Designing a nanobody against an ABM domain-containing protein

A tryptophan on a β-strand, next to a helix, was the landmark of this site on an ABM domain-containing protein. The binder was a 122-residue nanobody. Every structure here was computer-generated, and every effect on binding was predicted from those structures rather than measured.

Target sequence: MTEVLEITTLQLAGGLTAADFIDANTDINAYLRRQPGFRWRRIVQREDRTILDIVAYDDLARARAGAAGITGEMGDSPVHDTIDHSTVDWQMTTVLQHVEGPRR

Starting nanobody: QVQLQESGGGSVQAGGSLTLSCAASGYTGSFVIIGWFRQAPGKENEGVAAIGTRGGDTTYADSVKGRFTISRDNAKDTVYLRMNSLKPEDTAIYYCASTFSFNLDNTEALYWGQGTQVTVSS

Co-folded model of the target and the binder:
């Protein structure tokens, strides 16, 4: 399987909430829906309030292109001001197994 | 498309100094992190220093703190690594890279330069 998850761990900039971060991602979500090979995104928060942002793509090349556009086309997005960039950890990971739940 | 080109490598005696440059072409991002990494023969790639484009935050590997300084000239789209008090252990190919991570243990990058050799003799 060649599916890739781009996984980003981050802290929010001082004084900002998870809701502020979600609101600031409106333009990023529209951008991602236009990217070839984009599959889904899940933004989750740990108990310690760390944000984990997971974006799935068809393969590594598509994931890298999508990430590059965050610095290019989306370089002026308000999302960038919500992030403490000194706290970011960014990884490309290969999906080894995917299991779907039963339909409801 | 972003391209990164290192320059400034060479040979020096221990205790000497060199300054490496990383010139970006096609760079349009206002928030990308530029990092310097190095690979010595037979060793894994290791992070040396990184600088953010927003706020100018810097971080350094413990092995180079106090000896190396990373800086950026926004007008020239160039990042510098000033290396003082060089040791034979600093001998490596030095690469600049663009990334989102400040964590020097993480070698994931969007773009890599071609590398420049630094050799430090006893």
């Amino acid at each position: 399987m060649t599916e890739v998850l781009e996984i980003t761990t981050l802290q929010l900039a001082g004084g900002l909430t998870a809701a502020d971060f979600i609101d600031a991602n409106t333009d990023i979500n529209a951008y991602l829906r236009r990217q070839p090979g984009f599959r889904w995104r899940r933004i989750v928060q740990r108990e310690d309030r760390t944000i984990l942002d997971i974006v799935a793509y068809d393969d590594l090349a598509r994931a890298r292109a999508g990430a590059a556009g965050i610095t290019g086309e989306m370089g002026d997005s308000p999302v960038h001001d919500t992030i403490d960039h000194s706290t970011v950890d960014w990884q490309m990971t290969t999906v080894l197994q995917h299991v779907e739940g039963p339909r409801r | 498309q972003v391209q990164l080109q290192e320059s400034g490598g060479g040979s020096v005696q221990a205790g000497g100094s060199l300054t490496l440059s990383c010139a970006a072409s096609g760079y349009t991002g206002s928030f990308v992190i530029i990092g310097w990494f190095r690979q010595a023969p037979g060793k894994e790639n290791e992070g040396v220093a990184a600088i953010g484009t927003r706020g100018g935050d810097t971080t350094y590997a413990d092995s180079v703190k106090g000896r190396f300084t990373i800086s950026r000239d926004n007008a020239k789209d160039t990042v510098y690594l000033r290396m003082n008090s060089l040791k034979p252990e600093d001998t490596a190919i030095y690469y600049c890279a663009s990334t989102f991570s400040f964590n020097l243990d993480n070698t994931e990058a969007l773009y890599w330069g071609q590398g420049t050799q630094v050799t430090v003799s006893s």

Numbering runs sequentially along each chain, without an antibody scheme. The target's tryptophan, W90, shared a strand with D89, Q91 and M92. The nanobody's CDR3 loop lay along this strand and reached helical target residues including R64 and T71. CDR1 met the target's T71, H80 and H85, while the binder's R54 in CDR2 formed a salt bridge with the target's D81. Every swap below was made in the binder, and its contact partners belong to the target.

The first trial was N106→H in CDR3, where asparagine hydrogen-bonded to D89 and the backbone of W90. The variant was predicted to bind less strongly than the starting design, which was retained. Histidine kept both bonds and also rested against both residues, so the contacts did not explain the decline.

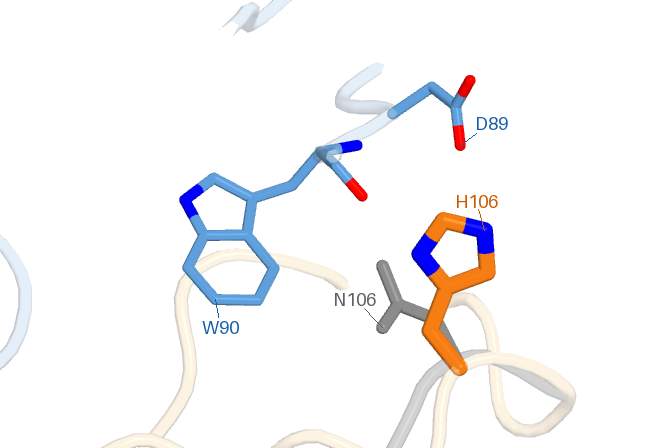
N106→H near target D89 and W90, with the old binder laid onto the new pose, the old side chain gray, the new one orange and target residues blue. The close-ups each come from a single predicted structure, whose polar contacts are dashed; only those that persist from model to model count as bonds in the text.

Next came G29→K in CDR1, where glycine made a backbone-to-backbone hydrogen bond with T71. In silico it looked like an upgrade, and it became the best design so far. The backbone bond disappeared, as did the contact of the binder's L110 with A68, but lysine lay against G75 and formed a salt bridge with D76. Its long, positive side chain probably paid off by reaching an acidic group that glycine could not.

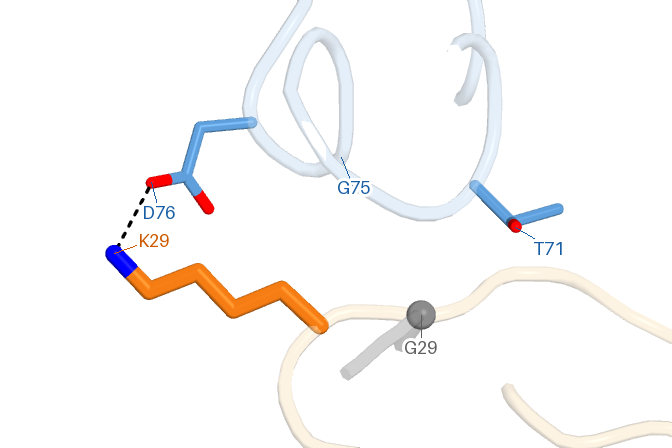
G29→K with target T71, G75 and D76.

N106→H was then tried with K29 in place, the asparagine still bonded to D89 and the W90 backbone. Judged against the best design so far, it diminished predicted binding. Histidine kept the D89 bond and touched Q91, but lost W90. The binder's S101 gained a bond to the V88 backbone, while its E108 lost one to M92 and its A109 and L110 lost theirs to R64. In both settings, the ring may have fitted this loop less well than the smaller amide.

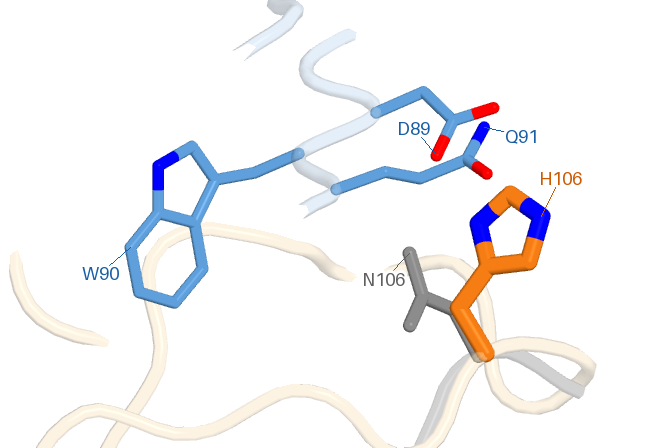
N106→H with target D89, W90 and Q91.

V32→I lengthened a CDR1 side chain that rested on T71. The variant was predicted to bind about as strongly as the best design so far, so valine stayed. Isoleucine touched the same threonine, and the binder's L110 regained A68. Exchanging one branched hydrophobic residue for another apparently mattered little in this setting.

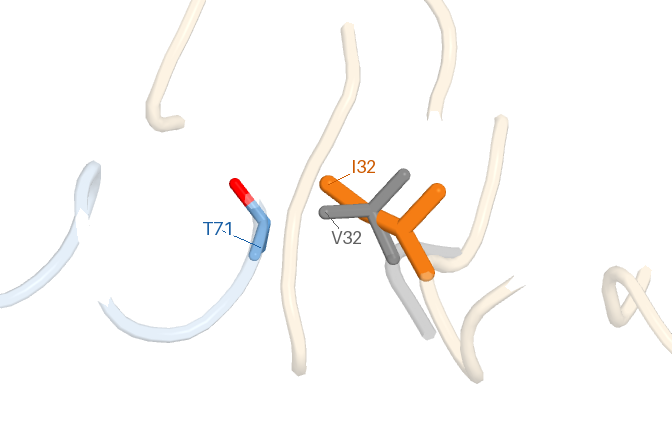
V32→I with target T71.

S30→R altered a CDR1 serine with no lasting hold on the target. In the model, this was a large downgrade. Arginine formed a salt bridge with D81, but the bonds from the binder's E108 to M92 and L110 to R64 vanished. Accommodating the long side chain may have shifted the binder at the expense of CDR3, so a new salt bridge must be weighed against the whole interface.

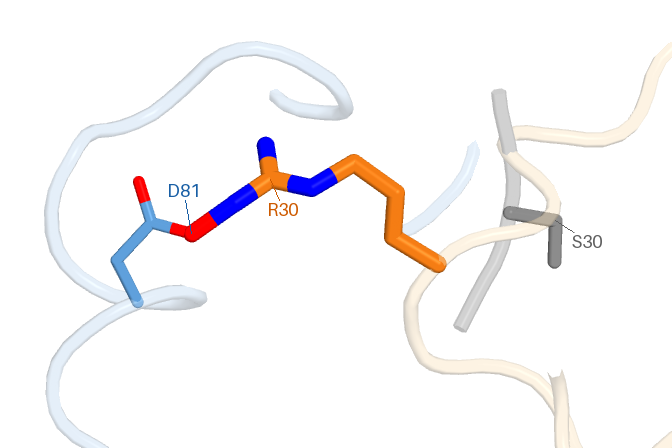
S30→R with target D81, the old binder laid onto the new pose.

F102→M replaced a CDR3 phenylalanine that lay against S86 and shared a backbone hydrogen bond with V88. It left predicted binding essentially unchanged and was not adopted. Methionine kept the S86 contact without the backbone bond, suggesting that a flexible hydrophobic chain could stand in for the ring.

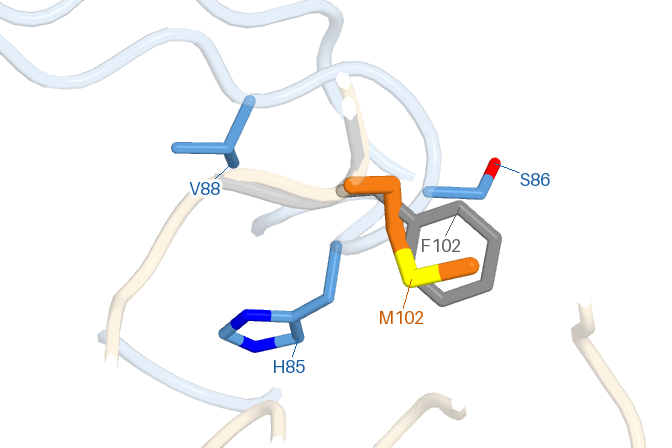
F102→M with target H85, S86 and V88.

L110→N changed a CDR3 leucine that touched A67 and W90 and bonded to R64 through its backbone. The variant was expected to bind far less strongly than the best design so far. No reliable pose emerged, so its contacts were uncertain. A polar amide was probably a poor partner for the nonpolar surfaces of alanine and tryptophan.

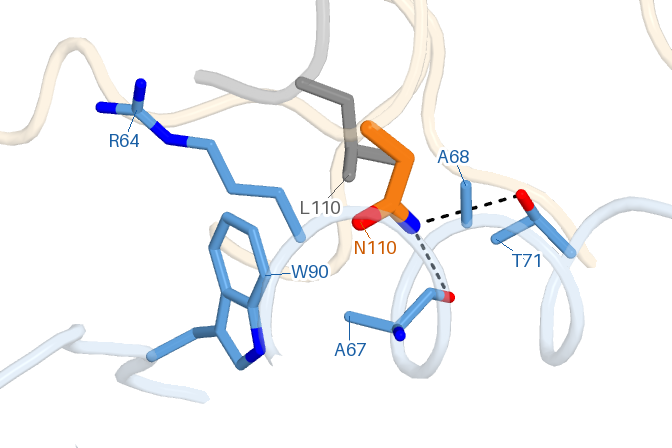
L110→N with target R64, A67, A68, T71 and W90.

S101→I swapped the CDR3 serine that hydrogen-bonded to the W90 backbone. The computation showed a steep downgrade and could not place the binder with confidence. Isoleucine lacks the hydroxyl and adds branched bulk, and either could be costly so close to the target strand.

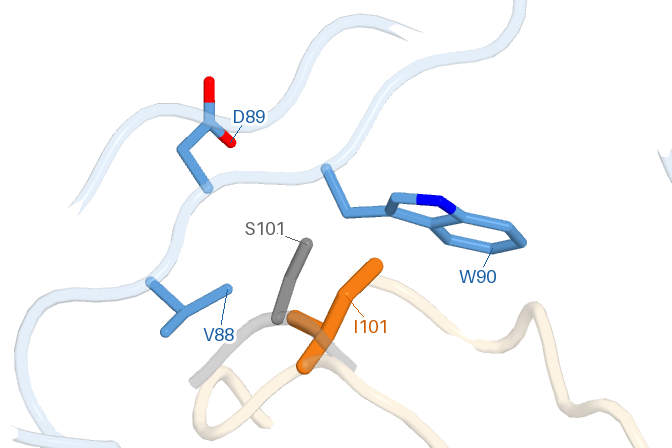
S101→I with target V88, D89 and W90.

E108→Y concerned a well-connected CDR3 glutamate, which formed a salt bridge with R64, lay against W90 and M92, and bonded to the M92 backbone. The swap reduced predicted binding relative to the best design so far. Tyrosine still touched W90 and M92, and the binder's L110 regained A68, but the M92 bond went and the salt bridge became a hydrogen bond. A neutral hydroxyl seemed an incomplete substitute for a carboxylate facing arginine.

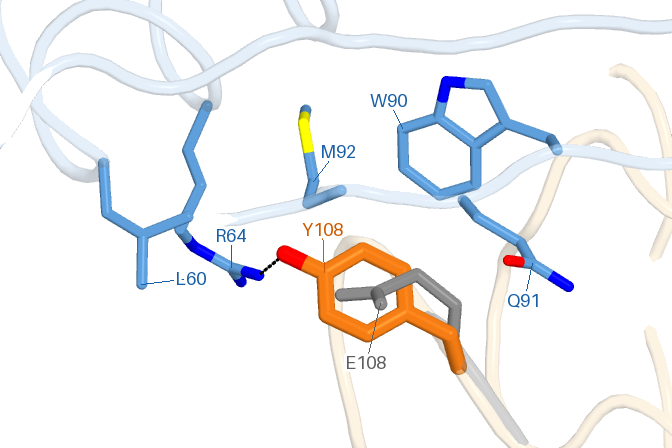
E108→Y with target L60, R64, W90, Q91 and M92.

S30→Y returned to the CDR1 serine that had no regular partner. This variant was predicted to bind much more weakly, and its pose was unreliable. Arginine and tyrosine differ in charge but are both large, which points to size as the likely difficulty. A residue without contacts does not necessarily have room to grow.

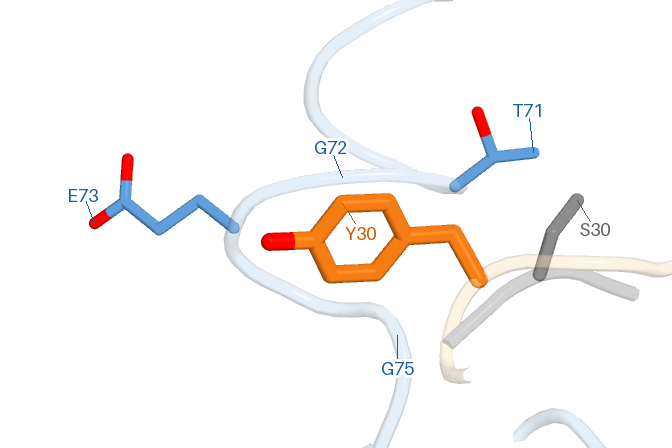
S30→Y with target T71, G72, E73 and G75.

F31→R replaced the CDR1 ring that nestled against G75, H80 and H85. In silico, it was a major step down. Arginine kept H80 and hydrogen-bonded to the G75 backbone, but lost H85. The histidine-lined patch appeared to suit a flat hydrophobic ring better than a flexible, charged chain.

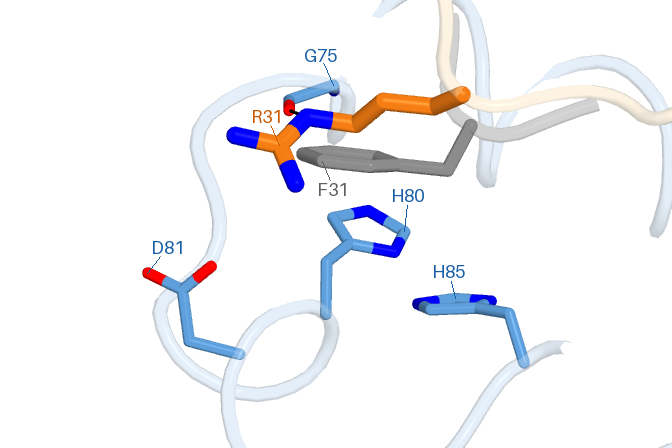
F31→R with target G75, H80, D81 and H85.

N103→H changed a CDR3 asparagine that only grazed D89 in the best design so far. Predicted binding diminished. Histidine settled against D89, while the backbone bond from the binder's L110 to R64 was lost. The ring may have nudged the loop, trading a useful distant bond for closer local contact.

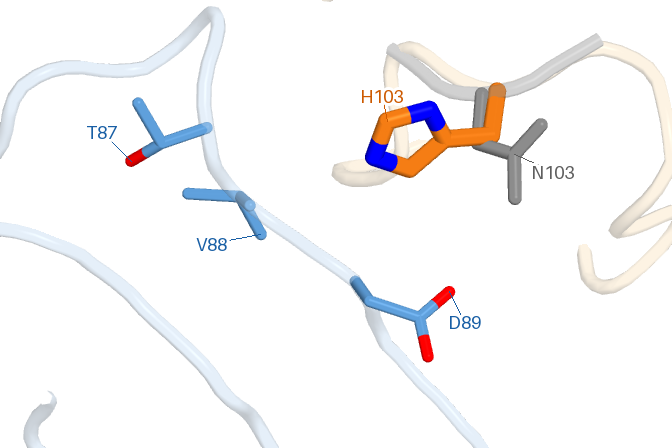
N103→H with target T87, V88 and D89.

E108→A cut back the glutamate that engaged R64, W90 and M92. The variant was computed to bind far less strongly, with no trustworthy pose. Alanine offers neither the charge nor the reach, which plausibly explains why it fared worse than tyrosine, whose ring had at least preserved the packing.

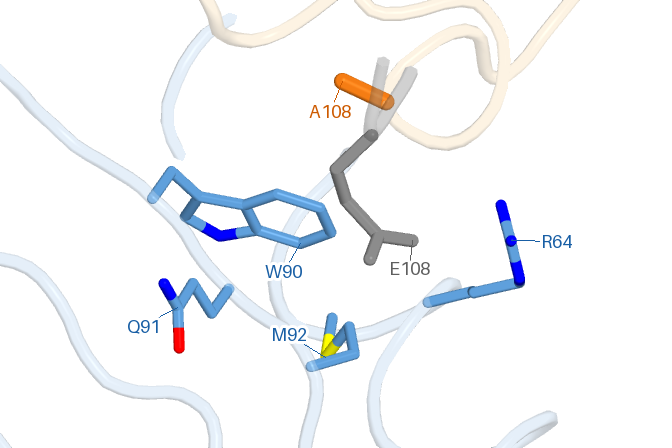
E108→A with target R64, W90, Q91 and M92.

N106→T revisited the asparagine bonded to D89 and the W90 backbone. The model indicated a severe downgrade and left the binder's placement uncertain. Threonine is polar too, but shorter and branched near the backbone. Together with the histidine trials, this suggested that asparagine's particular length and shape mattered, beyond an ability to hydrogen-bond.

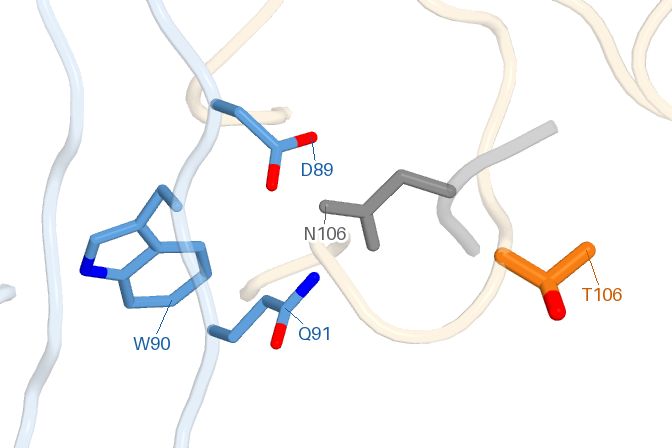
N106→T with target D89, W90 and Q91, the variant laid onto the earlier design's pose.

S101→K put a long, positive side chain in place of the serine bonded to the W90 backbone. Against the best design so far, it sharply reduced predicted binding, and no dependable pose was found. Although the acidic D89 was nearby, lysine was probably too long to reproduce serine's close approach to the strand.

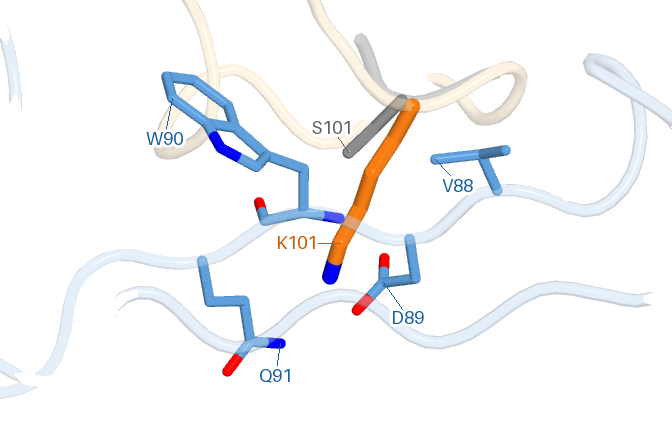
S101→K with target V88, D89, W90 and Q91, the variant laid onto the earlier design's pose.

G52→L added a side chain at a CDR2 position that had no consistent contact with the target. The variant was predicted to bind more strongly and became the best design so far, carrying G29→K/G52→L. Leucine lay against H85, while the binder's L110 regained A68 and its F31 lost G75. The leucine probably filled an empty space beside the histidine ring with nonpolar surface.

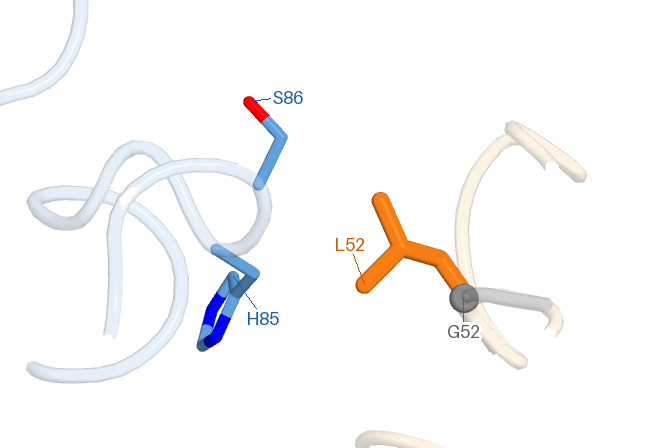
G52→L with target H85 and S86.

V32→I was tried again, now alongside L52, with valine still resting on T71. In silico it was an upgrade, and it was carried forward in the best design so far. Isoleucine itself only brushed T71, but the binder's neighbouring F31 gained contact with that residue. The benefit may therefore have been indirect, through the seating of CDR1. A swap that had been neutral earlier gave a different result once L52 was present.

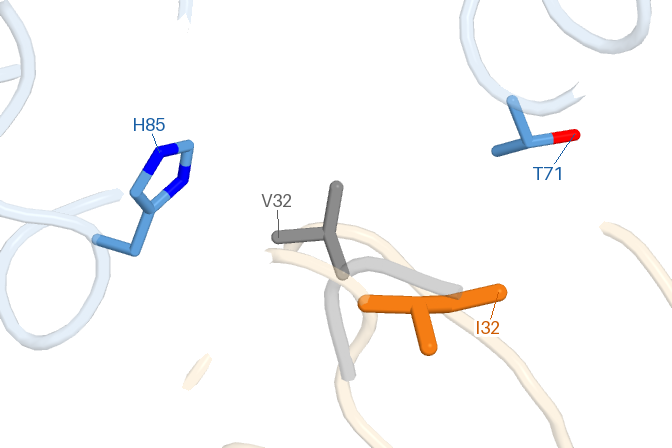
V32→I with target T71 and H85.

F100→T shrank the CDR3 phenylalanine that lay against I70, T71 and W90. It greatly diminished predicted binding. Threonine touched and hydrogen-bonded to W90 but no longer reached I70 or T71. In the binder's CDR1, I32 gained H85, but K29 lost G75 and F31 lost T71 and H80. The large ring seemed to bridge the target's helix and strand while helping to hold CDR1 in place.

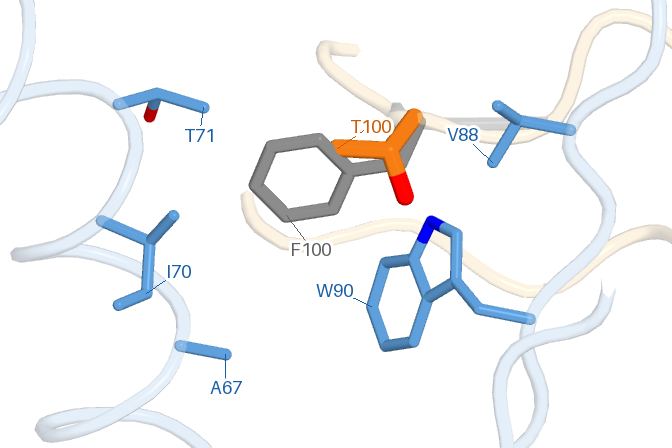
F100→T with target A67, I70, T71, V88 and W90.

S101→F placed an aromatic ring where serine bonded to the W90 backbone. The variant was predicted to bind far less strongly than the best design so far, and its pose was doubtful. Branched, charged and aromatic replacements had all fared alike, suggesting that the position needed something small, probably with a hydroxyl.

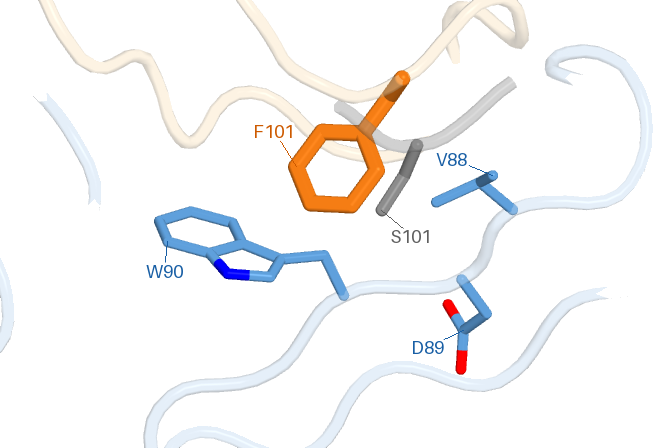
S101→F with target V88, D89 and W90.

The best design overall carried G29→K/V32→I/G52→L. It was predicted to bind far more strongly than the starting nanobody, and its interface was modelled with confidence.

Final nanobody: QVQLQESGGGSVQAGGSLTLSCAASGYTKSFIIIGWFRQAPGKENEGVAAILTRGGDTTYADSVKGRFTISRDNAKDTVYLRMNSLKPEDTAIYYCASTFSFNLDNTEALYWGQGTQVTVSS

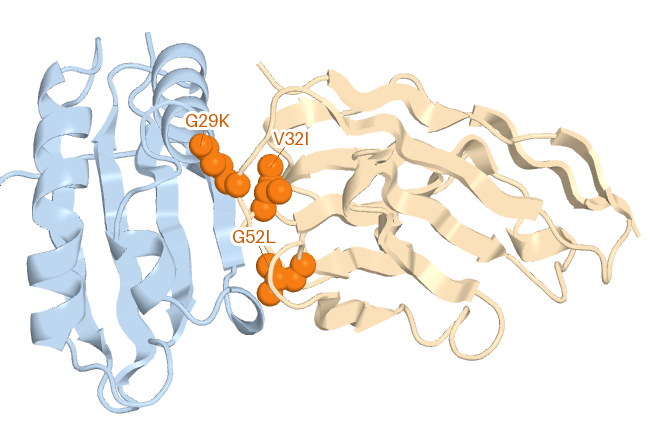
The whole final complex, with the target pale blue, the binder pale orange and the side chains that differ from the start shown as orange spheres.

Around the target's W90, the predictions favored keeping CDR3 as it was. The binder's F100 supplied a large ring against I70, T71 and W90, and its L110 a nonpolar chain against A67, A68 and W90. Its acidic E108 paired with R64, while its small S101 and the amide of N106 hydrogen-bonded along the target strand. Binder position 102 tolerated methionine as well as phenylalanine.

The predicted gains came from CDR1 and CDR2, with lysine at binder position 29 reaching the target's D76, leucine at 52 covering H85, and isoleucine at 32 once that leucine was present. The binder's F31 was best left aromatic beside H80 and H85. The predictions argued against bulk at binder positions 30 and 101, histidine at 103 or 106, polar replacements at 31, 100 and 110, and loss of the charge at 108.